The target is a DUF3764 domain-containing protein from Alphaproteobacteria, possibly a single domain of it: MIATFSFKISNSFDEWAAFYDNDISEKKDLLESLSIKPMFRASNVDAPDEVIICWETPNREIIEEFMAQNEANIAQSGHIIESTTLKFFQHS

The starting binder is an antibody Fv, with a heavy and a light variable domain: VH: QVQLVESGGNVVQPGRSLRLSCTASGFTFSDSPMHWVRQAPDKGLEWVAIIFKDDGFRFYADSVKGRFTISRDNSKDTLYLQMNSLRAEDTAVYYCAKDMQEKSVLSGMDVWGQGTTVTVSS VL: DIQMTQSPSTLSASVGDRVTITCRASQSVDDKLAWYQQKPGKAPKLLIYKASTLQSGVPSRFSGSGSGTEFTLTISGLQPDDFATYYCQQYYRPITFGQGTKVEIK

Predicted complex (target, then binder):
């Protein structure tokens, strides 16, 4: 299953991405234990303050619990929490 | 000597609350993910909850979500299970268990306590 | 939830027999599968993790195989100490046990 997060940031993409990459690296073992695979991150070419990230996940519930428990940490990245759109896609 | 000892099992009425404790020794408790697993009389094993190391990330079986809370106090090497709104189907022996973590990833429960018995009946 | 289904539910065997227990997952759990042995009144004991890796101190007559959705536990040359109930357990998301397989004396 694929999870996509689309959101606005209050800082630059480079600043946000540095935080995100470090956070993913620090949580590598946790994410593997949860069977979560980070896939990519990107900025919107027409709206540089808009970011998309994509993760592979076993189910929706794992992502929702991870986000709920990690919210305070995510807020430190420049991620504007209230702007977040989370969508789930099934592999064919 | 790696050891886990559960306590706090009791006989209680439906709708009541109970808190279980699990005291750890012989390993670095703060580094280990910890589980609660239960077994109803003459039934199989049912996983209840996990708490990960320092981050305190927690996950629950659907049967206990919203009623049970797993927690840890690393200064006392103690794992807890707070059980609220208890039901007859919560009647079981409750085990705490240490996750082995090969290469820091979940790898199975290598150390178990002897269990503590919770009976929920009117 | 990932459902774990073991077969058979009960197995009768003699000392020296080779026994095979099967565990099926409702969806792929990769190699994130463990096997446990439990005797009456005792806590479970970890035998195998990562589908095929033998836990330290477990006799070599125990072996595991499989990946994805189908897994087997094999006991080669069954001993008196091996009459017990066996559980498979996935830890792909987060954790589910199989219903157990009881190995009894024939």
């Amino acid at each position: 299953m694929i999870a996509t997060f689309s959101f606005k940031i209050s800082n630059s993409f480079d600043e946000w991405a540095a935080f995100y990459d470090n956070d993913i690296s620090e949580k590598k073992d946790l994410l593997e234990s949860l069977s979560i695979k980070p896939m990519f991150r990107a900025s919107n070419v027409d709206a540089p303050d808009e970011v998309i990230i994509c993760w592979e996940t076993p189910n929706r519930e794992i992502i929702e619990e991870f986000m709920a428990q990690n919210e305070a940490n995510i807020a430190q990245s420049g991620h504007i929490i209230e702007s977040t759109t989370l969508k789930f896609f099934q592999h064919s | 000597q790696v050891q886990l000892v559960e306590s706090g099992g009791n006989v209680v009425q439906p709708g009541r609350s109970l808190r279980l404790s699990c005291t750890a020794s012989g390993f670095t408790f703060s580094d280990s993910p910890m589980h609660w697993v239960r077994q109803a009389p003459d039934k199989g094993l049912e996983w209840v909850a996990i708490i990960f190391k320092d981050d305190g990330f927690r996950f629950y079986a659907d049967s206990v979500k919203g009623r049970f809370t797993i927690s840890r106090d690393n200064s006392k090497d103690t794992l807890y299970l707070q059980m609220n709104s208890l039901r007859a189907e919560d009647t079981a022996v409750y085990y705490c268990a240490k996750d082995m973590q090969e290469k820091s990833v979940l790898s199975g429960m290598d150390v178990w306590g002897q269990g503590t018995t919770v009976t929920v009946s009117s | 939830d990932i459902q774990m289904t073991q077969s058979p539910s009960t197995l009768s065997a003699s000392v020296g027999d080779r026994v095979t227990i099967t565990c099926r997952a409702s969806q792929s759990v990769d190699d994130k599968l463990a096997w446990y042995q439990q005797k009456p009144g005792k806590a479970p004991k970890l035998l195998i993790y990562k589908a095929s890796t033998l836990q330290s101190g477990v006799p070599s007559r125990f072996s595991g195989s499989g990946s994805g959705t189908e897994f087997t536990l094999t006991i080669s040359g069954l001993q008196p100490d091996d009459f017990a109930t066996y559980y498979c357990q996935q830890y792909y998301r987060p954790i589910t046990f199989g219903q157990g397989t009881k190995v009894e004396i024939k």

Residues are numbered sequentially along each chain, not by an antibody scheme. Nothing here has been assayed: all structures and effects on binding are model predictions.

The site lies mainly on two helical stretches of the target, around Leu30 to Leu34 and Ile62 to Asn70. In CDR-H2, heavy Phe52, Phe57 and Phe59 lie against these helices, while CDR-H3 meets target Asp29, Glu32 and Ser33. Light Lys32, Tyr92 and Arg93 reach target Glu32 and the loop residues Ser35, Pro58 and Asn59. Each round mutates the working design, the best one so far, and is compared with it.

Round 1 makes heavy S107Q, and the model suggests that this variant binds less strongly than the starting design. Neither serine nor glutamine holds a steady contact with the target, so contacts do not explain the loss. The longer side chain may disturb CDR-H3 itself. Ser107 stays.

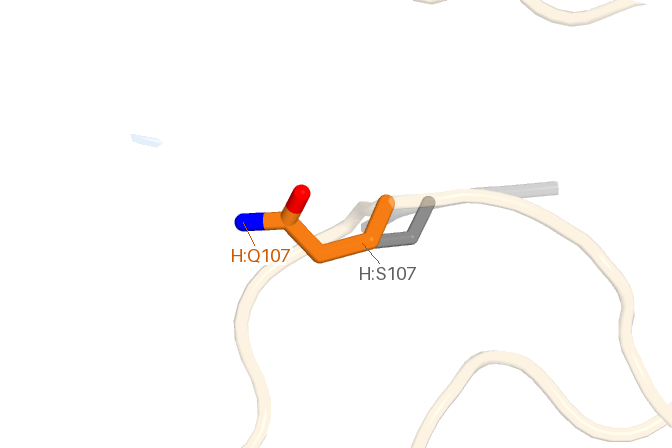
Heavy S107Q, with no target residue near enough to draw; close-ups show the old side chain in gray, the new in orange and target residues in blue. The close-ups each come from a single predicted structure, whose polar contacts are dashed; a bond that most other predictions lack is treated as absent in the text.

Round 2 combines heavy F57L, heavy S104R and light Y92V, which are predicted to make the binder far less potent. Heavy Phe57 had covered target Leu30, Phe66, Gln69 and Asn70, heavy Ser104 had touched Asp29, and light Tyr92 had met Ser35 and Pro58. The variant cannot be placed reliably on the target. Losing two aromatic rings could be costly, but no one mutation can be blamed, and none is kept.

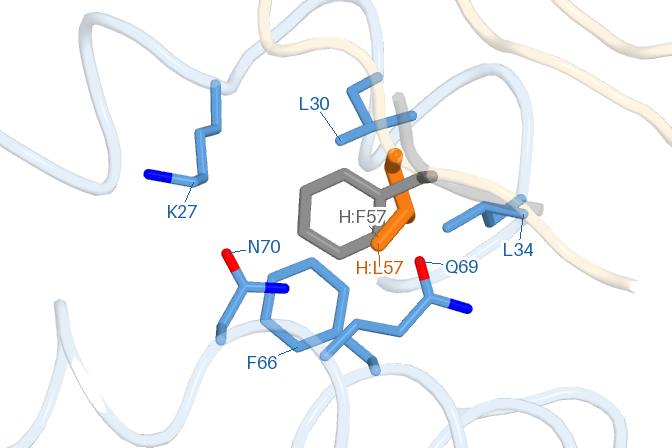
Heavy F57L beside target Lys27, Leu30, Leu34, Phe66, Gln69 and Asn70.

Once heavy R58K is in the sequence, in round 3, affinity is expected to be higher. Both arginine and lysine hydrogen-bond to target Gln69 through their backbone at this CDR-H2 position, and both are positive. The contacts therefore leave the gain unexplained. Lys58 joins the working design.

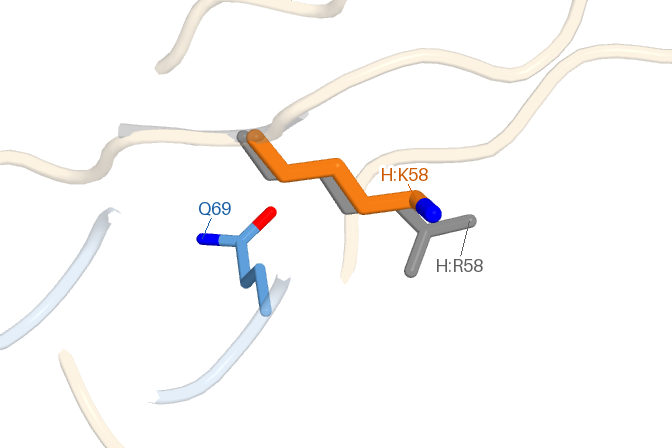
Heavy R58K beside target Gln69.

In round 4, according to the structural model, heavy D54E decreases binding. Asp54 in CDR-H2 has no steady partner, whereas the longer glutamate reaches target Leu30. A new contact is not necessarily a useful one: a carboxylate beside a leucine may give up water for little return. The mutation is set aside.

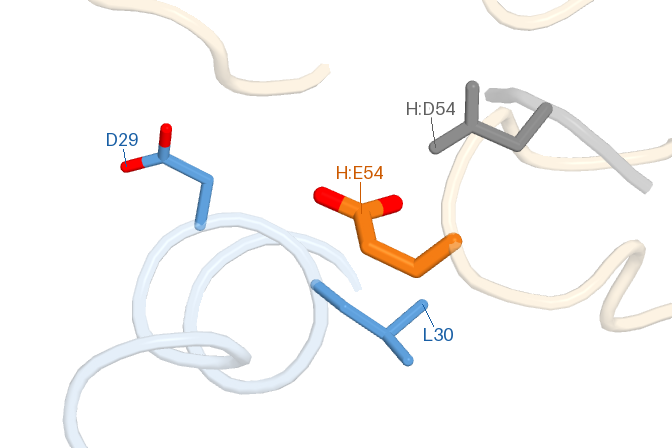
Heavy D54E near target Asp29 and Leu30, with the old binder laid onto the new pose.

Round 5 brings heavy K58P, S104F and L106F, which together sharply reduce predicted binding. The original residues had contacted target Gln69, Asp29 and Ser33, respectively, and the variant has no dependable pose. Proline restricts the backbone and two new rings could crowd CDR-H3, but these effects cannot be separated. All three are dropped.

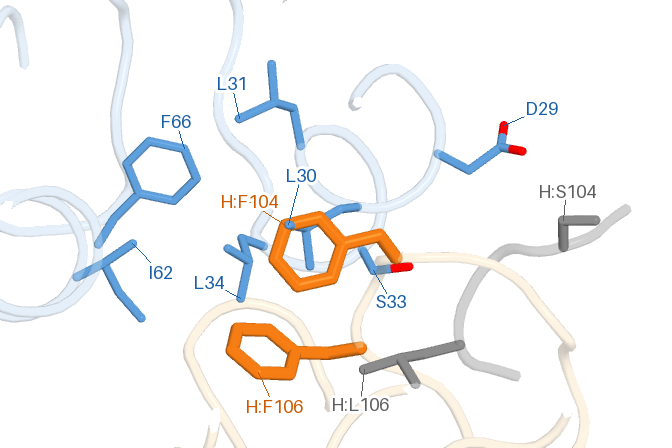
Heavy S104F and L106F near target Asp29, Leu30, Ser33 and Leu34, with the variant laid onto the earlier pose.

Round 6 tries light K32A, and in the model this variant seems to bind much less strongly than the working design. The CDR-L1 lysine had hydrogen-bonded to target Ser35 and the backbone of Glu32. Alanine has neither the reach nor the donor group for this, which may be why no convincing complex emerges. Lys32 is retained.

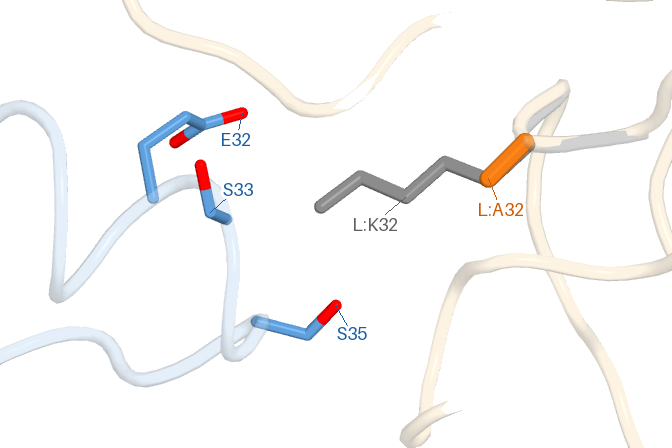
Light K32A near target Glu32, Ser33 and Ser35, with the variant laid onto the earlier pose.

Heavy L106G, in round 7, may leave the binder far less potent, by the model's estimate. Leu106 had rested against target Ser33 and hydrogen-bonded to it through its backbone, while the glycine variant has no trustworthy placement. Glycine could in principle make the same bond, so lost bulk or a looser CDR-H3 is the likelier cause. Leucine stays.

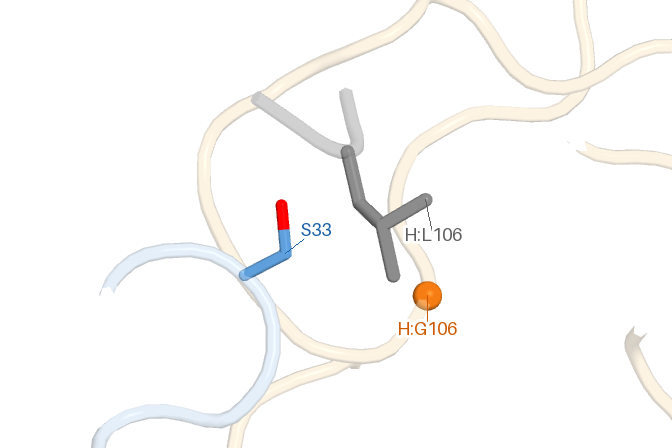
Heavy L106G near target Ser33, with the variant laid onto the earlier pose.

With heavy S104Y, heavy L106Y and light Y92K in place for round 8, predicted affinity is much lower. The binder shifts. Heavy Tyr104 touches target Lys27 rather than Asp29, heavy Tyr106 stays against Ser33 without the backbone bond, and light Lys92 trades Ser35 and Pro58 for Glu32. Heavy Phe59 gains Leu30 and light Arg93 bonds to Ser35, but heavy Phe52 loses Ser33 and Leu34, and Phe59 loses Ile62. Unseating those rings plausibly outweighs the gains, and the set is discarded.

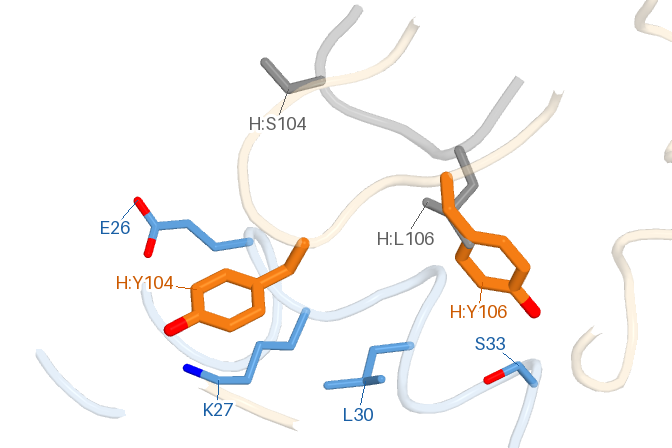
Heavy S104Y and L106Y near target Glu26, Lys27, Leu30 and Ser33, with the old binder laid onto the new pose.

Round 9 introduces heavy G56R, F57N and L106M, which the structural model says greatly decrease binding. The antibody adopts a different pose altogether. Arg56, replacing a glycine that only grazed target Gln69, meets Ile80 and Glu82. Asn57 leaves the patch around Leu30 and Phe66 for Ala75, His79 and Ile81, bonding to the backbone of the latter two, and Met106 moves from Ser33 to Gln76. These contacts apparently do not replace the original fit, and the working design stands.

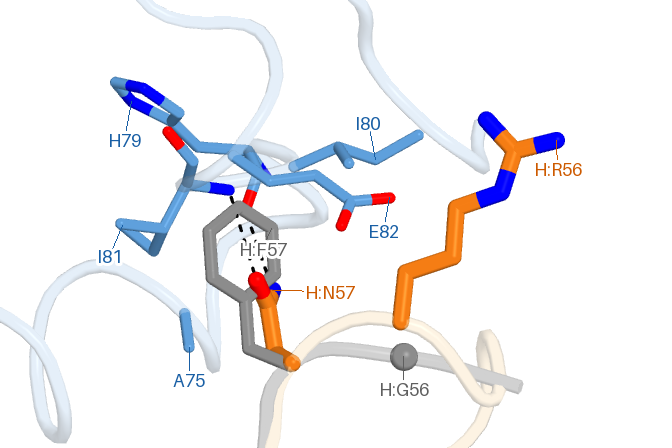
Heavy F57N and G56R near target Ala75, His79, Ile80, Ile81 and Glu82, with the old binder laid onto the new pose.

In round 10, light Y92R reduces this binder's computed binding. Arginine keeps the backbone hydrogen bond to target Ser35 but not the tyrosine's close fit against Ser35 and Pro58. Light Lys32 also loses its hydrogen bonds, and heavy Phe59 leaves Ile62. The ring probably helps seat CDR-L3 and its neighbors, and Tyr92 is kept.

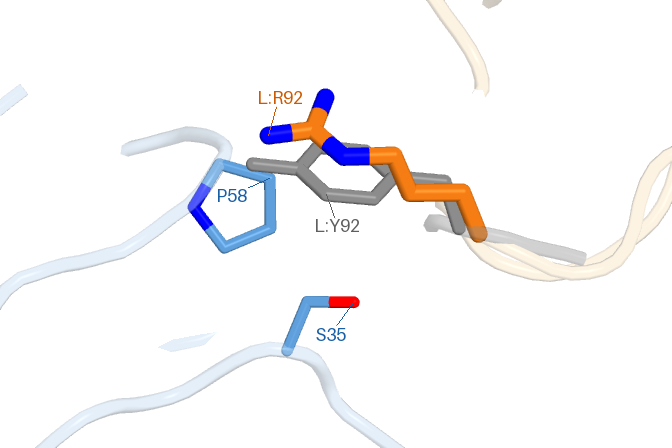
Light Y92R beside target Ser35 and Pro58.

Round 11 makes heavy V105E, and the variant appears in the model to bind far less strongly. Val105 had lain against target Glu32 and Ser33, whereas glutamate yields no credible pose. Repulsion from Glu32 and nearby Asp29 is a reasonable explanation. Valine remains.

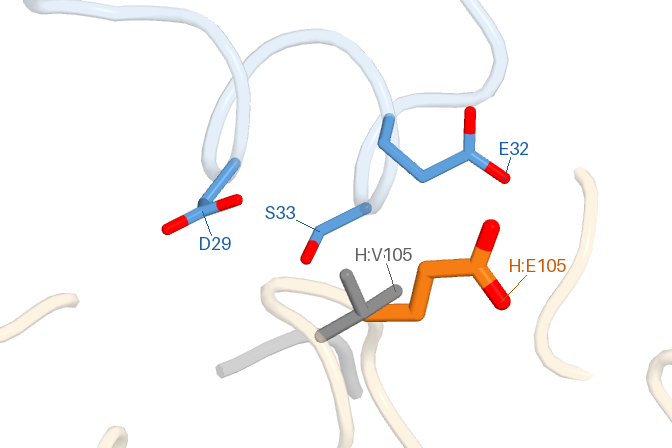
Heavy V105E near target Asp29, Glu32 and Ser33, with the variant laid onto the earlier pose.

Light R93P, in round 12, is predicted to render the binder more potent. Arginine had leaned on target Pro58 and Asn59; proline contacts Ile62 and makes a backbone hydrogen bond to Asn59. The pose shifts, giving heavy Lys53 a salt bridge to Asp29. Heavy Phe57 gains Leu34 and Glu65 but loses Asn70, while heavy Ser104 and Val105 leave Asp29 and Glu32, respectively. A compact, nonpolar proline may suit Ile62 and stiffen CDR-L3. It is carried forward.

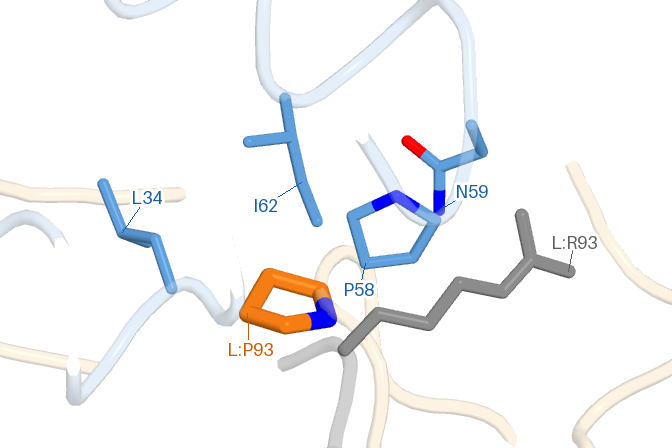
Light R93P beside target Leu34, Pro58, Asn59 and Ile62.

Once round 13 installs heavy K58D, affinity is expected to be lower. The backbone bond to target Gln69 persists, so again contacts do not account for the change. A negative charge may be unwelcome near target Glu65, although charge cannot explain why lysine outdoes arginine. Lys58 stays.

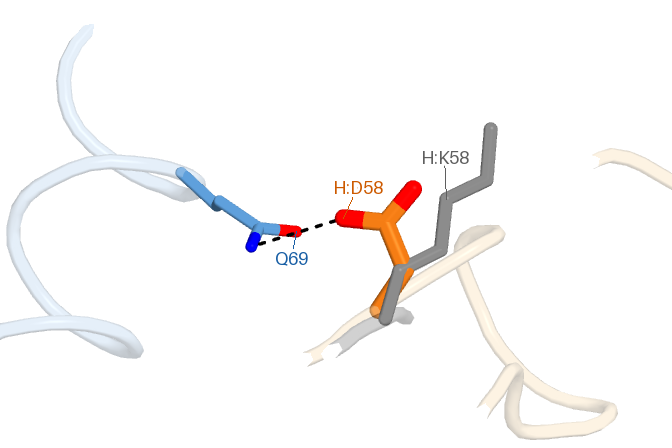
Heavy K58D beside target Gln69.

According to the model, heavy F59K in round 14 decreases binding severely. Phe59 had spread across target Glu61, Ile62 and Glu65, and the lysine variant has no well-defined pose. Although those glutamates might seem to invite a positive charge, nonpolar cover for Ile62 appears to matter more. The mutation is rejected.

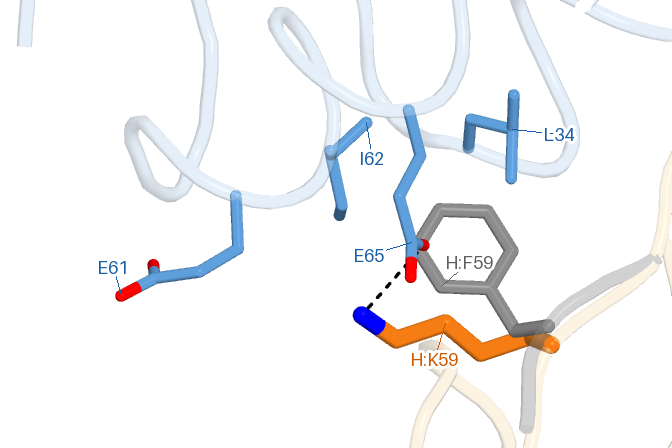
Heavy F59K near target Leu34, Glu61, Ile62 and Glu65.

In round 15, heavy F52N reduces predicted binding. Phe52 had covered target Leu30, Ser33 and Leu34; asparagine still touches Leu30 and hydrogen-bonds to Ser33, but misses Leu34. A backbone bond to Ser33 passes from heavy Ser104 to Leu106, and the salt bridge from heavy Lys53 to Asp29 disappears. The new polar contact seems a poor exchange for the ring, so Phe52 remains.

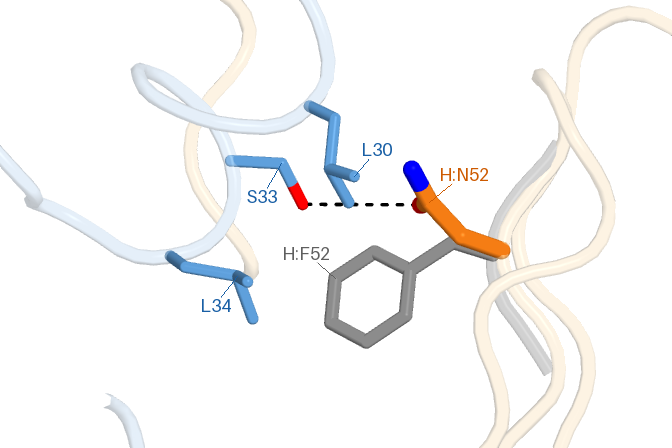
Heavy F52N beside target Leu30, Ser33 and Leu34.

Round 16 tests heavy F57A, and the modelled variant seems to bind much less strongly. Phenylalanine had bridged the two helices, touching target Leu30, Leu34, Glu65, Phe66 and Gln69, while alanine reaches only Leu30. Made alone, this mutation points to the ring as a hydrophobic anchor. Phe57 is retained.

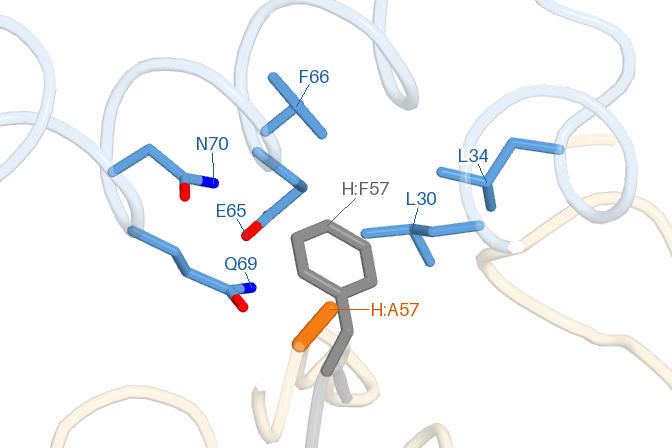
Heavy F57A beside target Leu30, Leu34, Glu65, Phe66, Gln69 and Asn70.

Heavy F59M, in round 17, is predicted to leave the binder about equally potent. Methionine keeps target Ile62 and Glu65 but gives up Glu61, and light Pro93 loses touch with Ile62. Set beside the lysine result, this suggests that nonpolar bulk matters more here than aromaticity. With no clear gain, Phe59 stays.

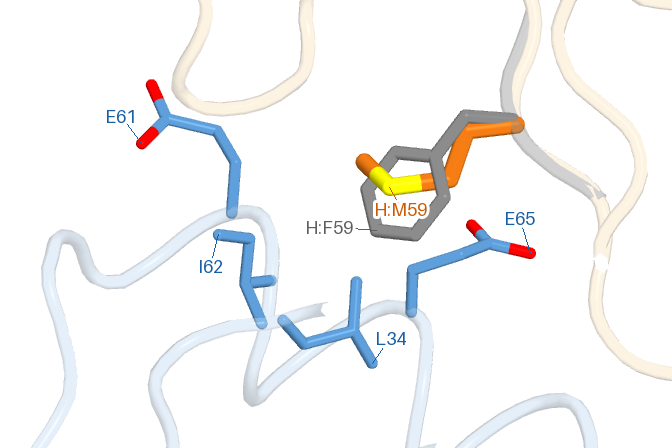
Heavy F59M beside target Leu34, Glu61, Ile62 and Glu65.

With heavy D54E, D55E and G56D in the sequence for round 18, computed affinity is higher. Neither original aspartate had a steady partner. Now Glu54 touches target Asp29 and Leu30 and hydrogen-bonds to Ser33, and Glu55 forms a salt bridge with Lys27. Asp56 makes no lasting contact, where glycine had brushed Gln69. Heavy Phe52 loses Leu30, and heavy Lys53 loses its bridge to Asp29. The longer acids may help by reaching polar partners, but D54E alone was unfavorable in an earlier background, and no single mutation can take the credit. All three are kept.

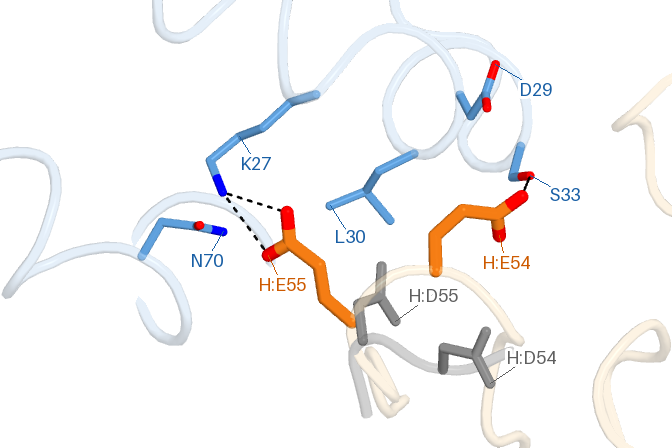
Heavy D54E and D55E near target Lys27, Asp29, Leu30, Ser33 and Asn70, with the old binder laid onto the new pose.

The best design overall carries heavy D54E, D55E, G56D and R58K with light R93P. It is predicted to bind far better than the start, with moderate confidence in the modelled interface.

Its sequence is: VH: QVQLVESGGNVVQPGRSLRLSCTASGFTFSDSPMHWVRQAPDKGLEWVAIIFKEEDFKFYADSVKGRFTISRDNSKDTLYLQMNSLRAEDTAVYYCAKDMQEKSVLSGMDVWGQGTTVTVSS VL: DIQMTQSPSTLSASVGDRVTITCRASQSVDDKLAWYQQKPGKAPKLLIYKASTLQSGVPSRFSGSGSGTEFTLTISGLQPDDFATYYCQQYYPPITFGQGTKVEIK

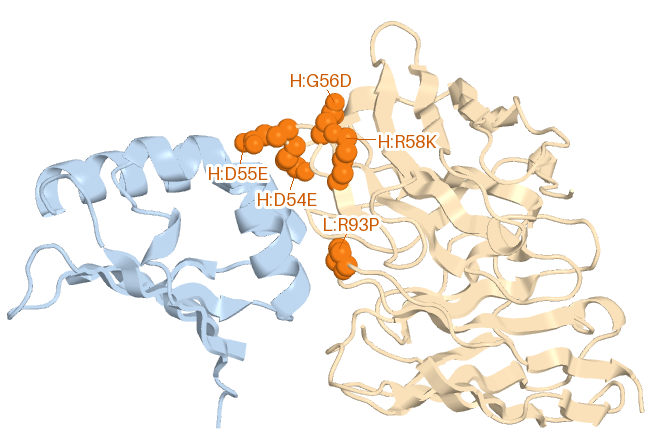
The whole final complex, with the target in pale blue, the binder in pale orange and side chains that differ from the start as orange spheres.

Against this target, the predictions favor a hydrophobic center supplied by CDR-H2: phenylalanine at heavy 57 between target Leu30, Leu34 and Phe66, phenylalanine at heavy 52 over Ser33 and Leu34, and phenylalanine or methionine at heavy 59 over Ile62. In CDR-L3 they favor Tyr92 against target Pro58 and Pro93 beside Asn59 and Ile62. At the edge, they prefer lysine at heavy 58 and, as a set, acids at heavy 54 to 56, which reach target Ser33 and Lys27.

The predictions argue against shrinking the aromatic anchors, putting a positive charge at heavy 59 or light 92, or putting an acid at heavy 58 or 105. They also favor keeping light Lys32 and heavy Val105, Leu106 and Ser107, although these were probed before R93P shifted the pose and are not among the final contacts. New polar contacts look most useful when they leave the hydrophobic center seated.